Q: What is the target, and where does the binder sit?

A: It is a LuxR family transcriptional regulator from Actinomycetes, possibly just one domain. The site spans several strands, neighbouring loops and part of a helix. All structures and changes in binding here are computed, not measured.

Q: The target sequence is: MATALDPLAAGEPAPGYRPGPRFRVHGQDAGARPRGRGTAWSVGQTEGMEPISLDARAGELLERAAVASSGRAAESMHGGHEHALRQTLLALTAGTGLAEHESPGEATLLVLRGHVRLSSGDASWEGRPGDLLTIPDARHALDAVEDSAVLLTVVKHP

The starting binder is: MTNREILEEYEKKIISLLENGKKEEAKQALREVAKKAPKEEVEDVAAIWFDFYDIPKSEVERIINQ

Here is the predicted structure of the unmutated complex.
Amino acid sequence: MATALDPLAAGEPAPGYRPGPRFRVHGQDAGARPRGRGTAWSVGQTEGMEPISLDARAGELLERAAVASSGRAAESMHGGHEHALRQTLLALTAGTGLAEHESPGEATLLVLRGHVRLSSGDASWEGRPGDLLTIPDARHALDAVEDSAVLLTVVKHP
Amino acid sequence: MTNREILEEYEKKIISLLENGKKEEAKQALREVAKKAPKEEVEDVAAIWFDFYDIPKSEVERIINQ
Repeated sequence: MATALDPLAAGEPAPGYRPGPRFRVHGQDAGARPRGRGTAWSVGQTEGMEPISLDARAGELLERAAVASSGRAAESMHGGHEHALRQTLLALTAGTGLAEHESPGEATLLVLRGHVRLSSGDASWEGRPGDLLTIPDARHALDAVEDSAVLLTVVKHP
Repeated sequence: MTNREILEEYEKKIISLLENGKKEEAKQALREVAKKAPKEEVEDVAAIWFDFYDIPKSEVERIINQ
């Protein structure tokens, strides 16, 4: 099934689109203010906020998957410790996948590399890099058509 | 049985146990498969399934390394 986004990829946002304010605080122009405000933004604590390169981690996990007897590798990117939001990076070699299961919450799947097929009952949906698939509230399975990496996101139902 | 077949068999069992609220039985299945398959690949099974069911990574690591 073709993705709903292909024929309607807009080259420009609709009129009236405004990007949300960045966490950039424009203090009064004190003239001598270095870029320190931009680097020391007051947008919250930076403790534990080092970015994770999903692209780099995906490559590393695919290397692990290639030598694993299962053909898969996985790593939690965010979760545990009473977090409702759970994000797991999953690498799958071609022909491997996740067997049929239910999600314990509301879930999406972001494709970072490759080509996957999500199926539920008689329906299926394919995803390629940059595609976001909404996981159905029903039993579903995931298959890698090519070596693939995906980010699974689940918000647990309370 | 190959390592892949062992991991797939236990994964199906673990998924079913977790979906039925049987966390302690799922932990026991993880302990069993950790004795039969490479520990790193057992960790991957746990990373896929146990985090979603509130079983901490530290407990998973303890189970696998016992």

What happens with D44H?

A: Asp44, in the binder's third helix, forms a salt bridge with target Arg64, rests against Ala73 and hydrogen-bonds to Ala74's backbone. The variant is inferior by the score. Histidine touches both alanines but loses the polar links, and its ring may be too bulky here.

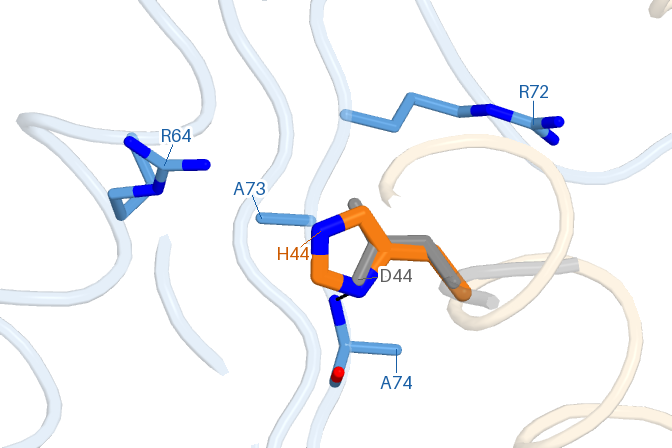
D44H beside Arg64 and Ala74, with the old side chain gray, the new one orange and target residues blue. The close-ups each come from a single predicted structure, whose polar contacts are dashed; a bond that most other predictions lack is treated as absent in the text.

Q: And W49H?

A: Trp49, on the same helix, lies against target Leu98 and His101. By the score, this change is inferior. Histidine keeps no steady contact, probably being too small to cover that patch.

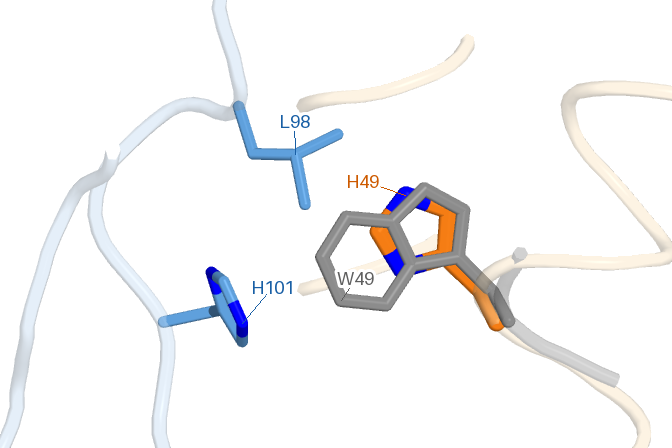
W49H with target Leu98 and His101.

Q: What about R4D+E11F+E41I?

A: In the first helix, Arg4 contacts target Ser69 and Ser70, and Glu11 pairs with Arg72. Glu41, in the third, hydrogen-bonds to both serines. The combination is far inferior by the score, and no reliable binding arrangement emerges. Removing so many polar links together may be responsible.

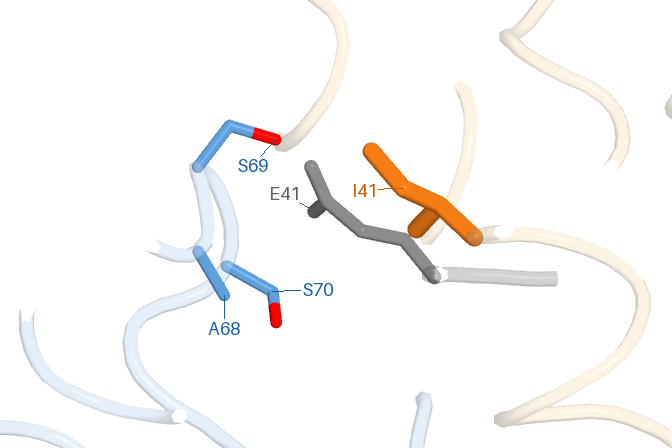
E41I with target Ala68, Ser69 and Ser70.

Q: How does R4L+E40K+D54Y fare?

A: Arg4 meets the target's serine loop, Glu40 pairs with Arg64, and the binder's loop residue Asp54 pairs with Arg86 and Lys156. The score rates this inferior. Leucine only grazes the serines, lysine puts positive charge near Arg64, and tyrosine replaces salt bridges with packing. Any of these could contribute.

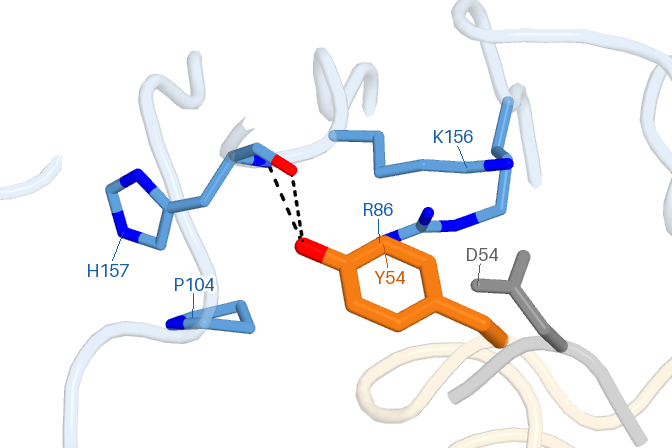
D54Y with target Arg86 and Lys156.

Q: And E40Q+Y53K+E61K?

A: Glu40 pairs with target Arg64, Tyr53 rests on Pro104, and Glu61, in the fourth helix, has no steady contact. This set is superior by the score and becomes the best design so far. Gln40 lies against Arg64, Lys53 brushes Arg86, and Lys61 stays clear. The binder's Lys57 gains a hydrogen bond to target Ser76, but other contacts disappear, leaving the cause unclear.

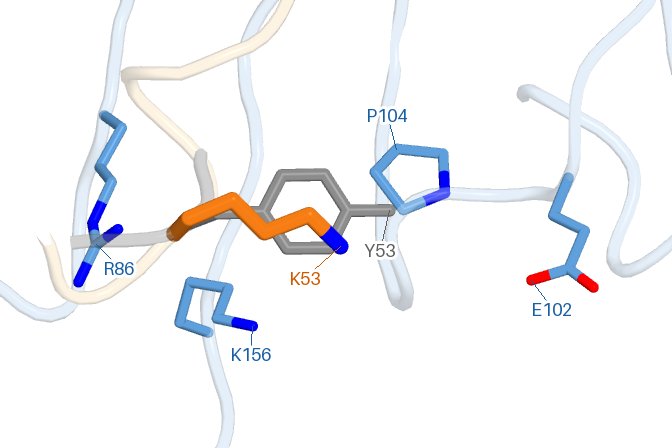
Y53K with target Arg86, Glu102 and Pro104.

Q: Building on that, what does D44A do?

A: Asp44 now pairs with target Arg64 and touches Ala73 and Ala74. The result is about level by the score and is not kept. Alanine makes little contact, while the binder's Asp51 gains a salt bridge to target Arg86. Given the histidine result, size may matter more here than charge.

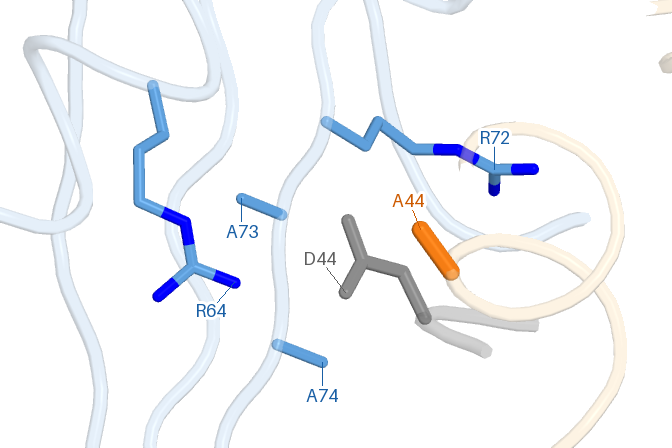
D44A with target Arg64, Arg72 and Ala74.

Q: What about F52H?

A: Phe52, late in the third helix, packs against target Pro104 and Val154, its backbone bonding to Lys156. The score places the variant far inferior. Histidine keeps that bond and touches Leu152 and Val154, but leaves Pro104. A polar ring probably suits this greasy patch poorly.

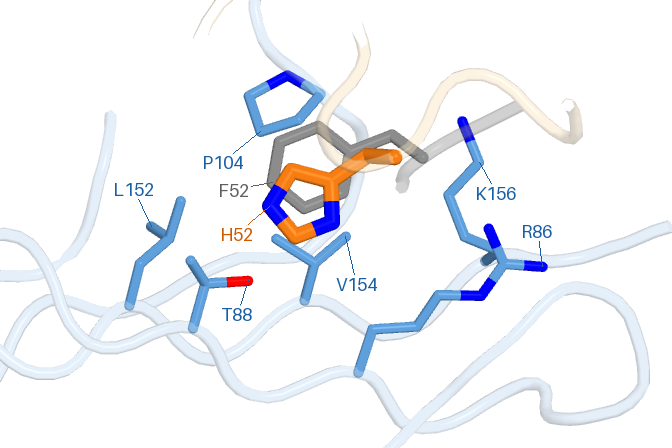
F52H with target Pro104, Leu152 and Val154.

Q: And L7V+V45I+P56A?

A: Leu7 grazes target Ser69 and Ser70, Val45 grazes Arg72, and Pro56 rests on His81. Together the changes are inferior by the score. Val7 remains marginal, Ile45 has no steady contact, and Ala56 still meets His81. The binder's Glu41 loses a hydrogen bond to target Ser70, though no single cause stands out.

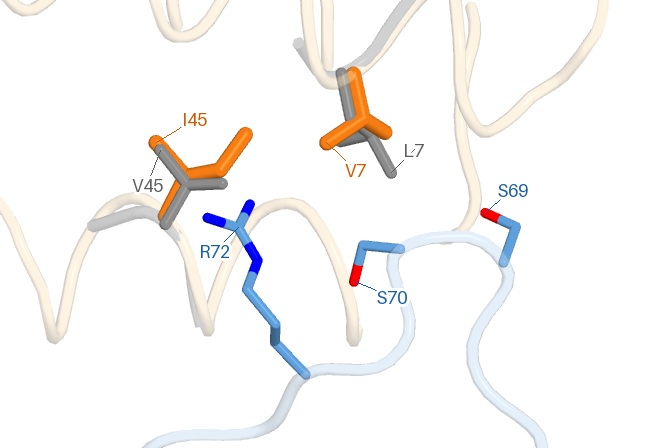
L7V and V45I with target Ser69, Ser70 and Arg72.

Q: How about I15L+E41R+K53A?

A: Ile15 lightly touches target His101, Glu41 bonds to Ser69 and Ser70, and Lys53 brushes Arg86. This comes out far inferior by the score. The binder shifts: Leu15 packs against His101, Ala53 loses contact, and Arg41 touches only Ala68. Arginine cannot accept hydrogen bonds as glutamate does, a plausible but unisolated cause.

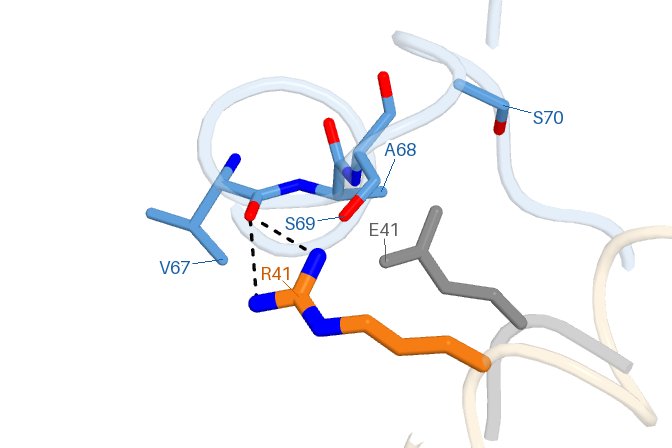
E41R with target Ala68, Ser69 and Ser70.

Q: What does K57E do?

A: Lys57, in the fourth helix, hydrogen-bonds to target Ser76 and lies against Gly80. The change is superior by the score, giving a new best design so far. Glutamate hardly touches Ser76, so contacts do not explain the gain. Negative charge may suit this arginine-rich target face better.

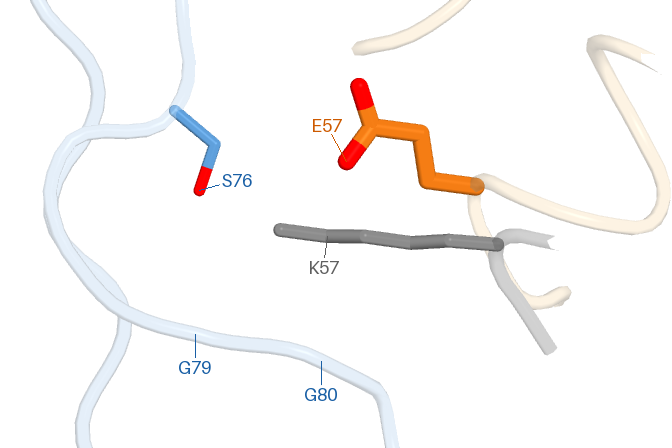
K57E with target Ser76 and Gly80.

Q: From there, what about R4M+E19D+D44E?

A: Arg4 touches target Ser69. Glu19, in the first helix, pairs with Arg139 and bonds to Glu102's backbone, while Asp44 links to Arg64 and Ala74. By the score, the trio is far inferior. Met4 and Asp19 largely preserve their contacts, but Glu44 merely brushes Ala68. Its extra length may be a poor fit, though the other changes could contribute.

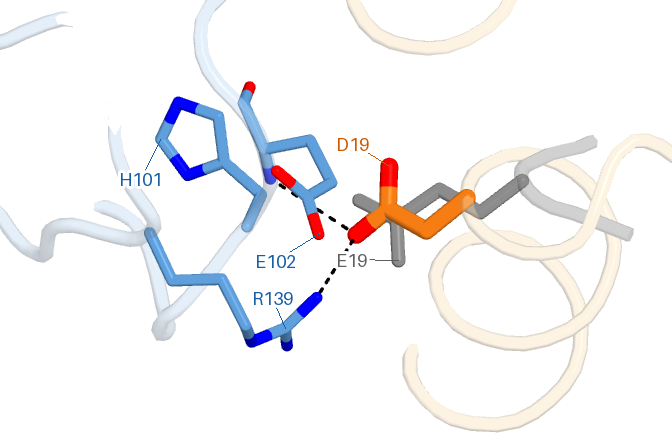
E19D with target Glu102 and Arg139.

Q: And E19K?

A: Glu19 has those same links, despite sitting near the like charge of target Glu102. Reversing its charge is far inferior by the score. Lysine pairs with Glu102 but loses the backbone bond and faces positive Arg139, suggesting that the original links matter more.

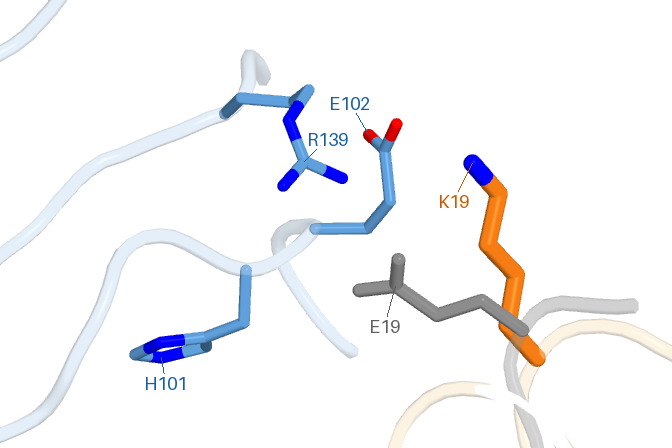
E19K with target Glu102 and Arg139.

Q: What happens with W49L?

A: Trp49 still covers target Leu98 and His101. Leucine proves far inferior by the score. Like histidine, it makes no steady contact, so hydrophobicity without tryptophan's reach seems insufficient.

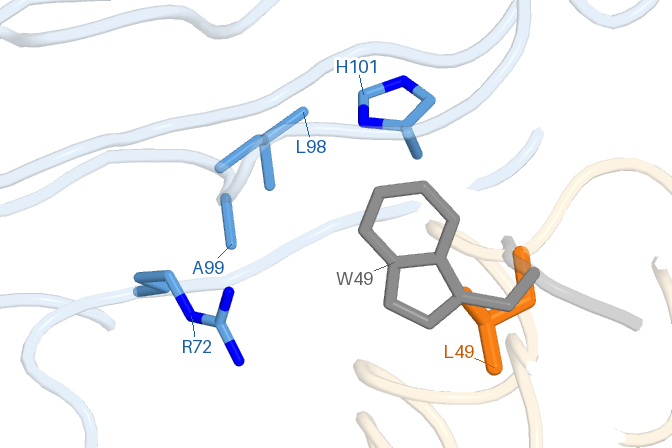
W49L with target Leu98 and His101.

Q: And E41D+A46L+A47S?

A: Glu41 touches target Ala68 and Ser69 and bonds to the Ser69 and Ser70 backbones. Ala46 and Ala47 have no steady contact. The score rates this superior, and it becomes the best design so far. Asp41 bonds to both serine side chains and Ser69's backbone, and the binder's Arg4 now bonds to both backbones. The shorter acid may let the loop sit closer, although Leu46 and Ser47, still without steady contact, could help indirectly.

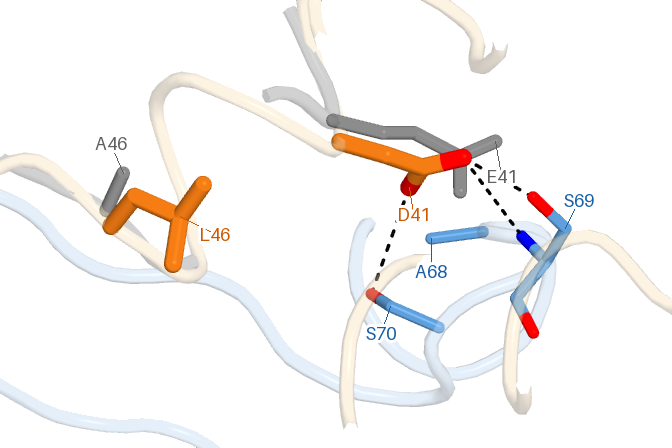
E41D and A46L with target Ala68, Ser69 and Ser70.

Q: On that design, how does R4Y+I15T+W49L fare?

A: Arg4 holds the target's serine loop, Ile15 meets His101, and Trp49 covers Leu98 and His101. The variant is far inferior by the score, with no dependable placement on the target. W49L was already costly alone, so the other changes cannot be judged.

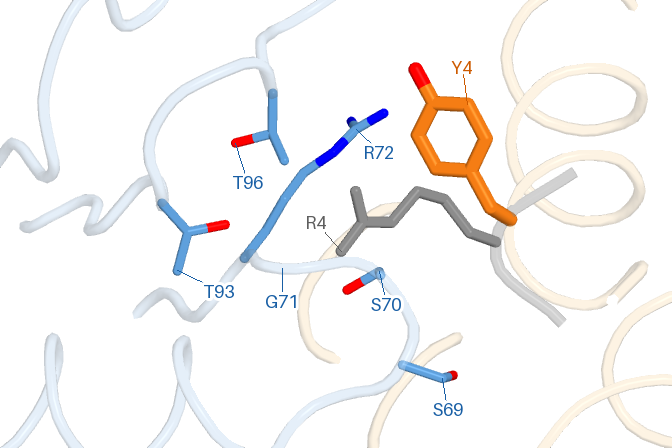
R4Y with target Ser69 and Ser70.

Q: What about D51N+F52D+P56I?

A: Asp51 pairs with target Arg86, Phe52 packs against Pro104 and Leu152, and Pro56 meets His81. Far inferior, by the score. The binder moves, with Asn51 hydrogen-bonding to Arg86, Ile56 still on His81, and Asp52 only skimming Arg86. Losing the phenyl ring probably contributes, as the F52H result suggests.

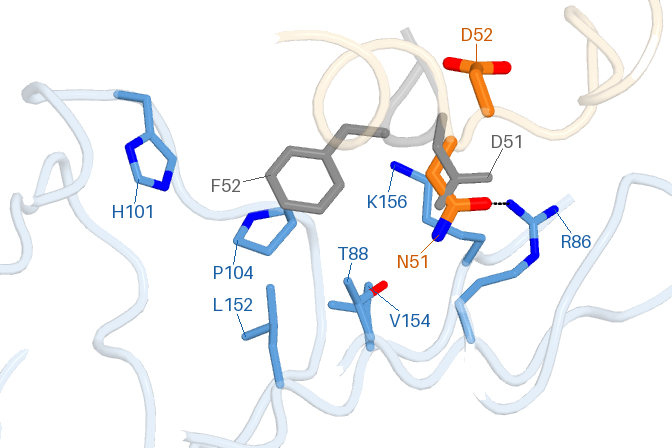
D51N and F52D with target Arg86, Pro104 and Leu152.

Q: And E11M+K12Q+F52E?

A: Glu11 pairs with target Arg72 and touches Ala99, Lys12 grazes Ala99, and Phe52 fills its nonpolar patch. These changes rank far inferior by the score. Met11 loses the salt bridge, Gln12 remains peripheral, and Glu52 keeps Pro104 but leaves Leu152. Both the lost pairing and a charge on that patch are plausible costs.

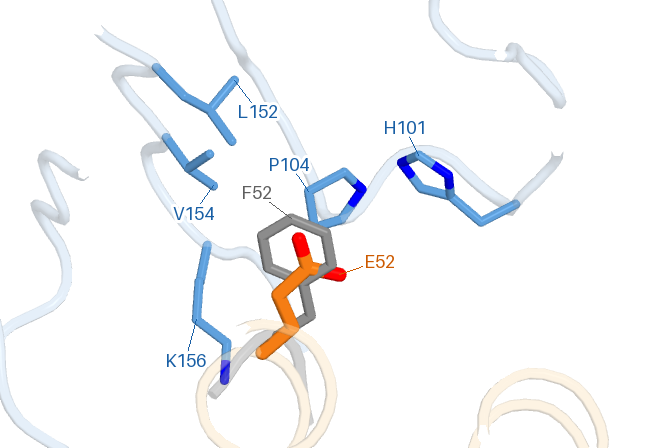
F52E with target Pro104, Leu152 and Val154.

Q: What does K12R do?

A: Lys12 makes only glancing contact with target Ala99. The two designs are roughly tied by the score, and lysine stays. Arginine keeps the same charge and light touch, which probably explains the tie.

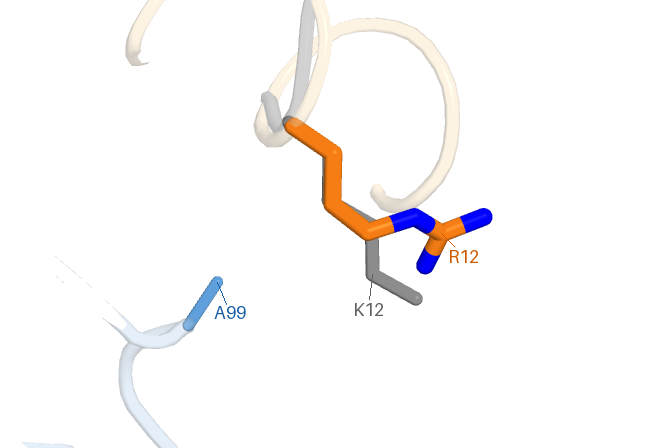
K12R with target Ala99.

Q: Which design is best overall?

A: The one carrying E40Q+E41D+A46L+A47S+Y53K+K57E+E61K. It is far superior to the start by the score, with a confidently predicted interface. Its sequence is: MTNREILEEYEKKIISLLENGKKEEAKQALREVAKKAPKQDVEDVLSIWFDFKDIPESEVKRIINQ

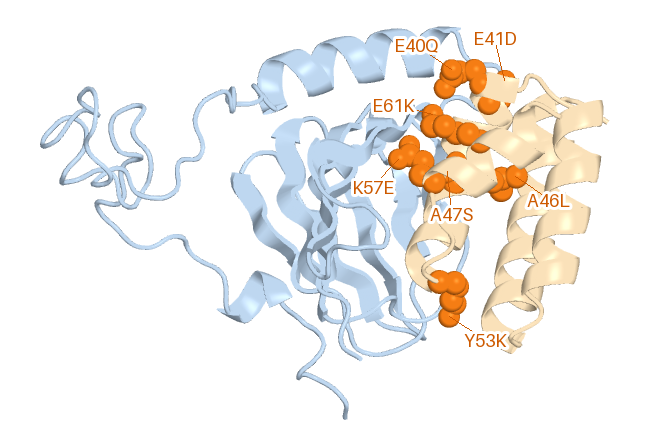
The final complex, with the target pale blue, the binder pale orange and side chains that differ from the start as orange spheres.

Q: What does this target want from a binder?

A: The predictions favor large aromatics in the binder's third helix: Trp49 over target Leu98 and His101, and Phe52 against Pro104 and Leu152. Around them, they favor acids, with Glu19 facing target Arg139 and Glu57 at the edge. Glu11 facing target Arg72, and Asp51 and Asp54 facing Arg86, fit that pattern, though none is changed alone. The target's Ser69 and Ser70 appear to suit hydrogen-bonding partners such as the binder's Asp41 and Arg4, again on evidence from combined changes.

Binder position 44 tolerates aspartate or alanine, and position 12 lysine or arginine. The predictions argue against shrinking Trp49, making position 52 polar, enlarging position 44, or pointing positive charge at the target's arginines.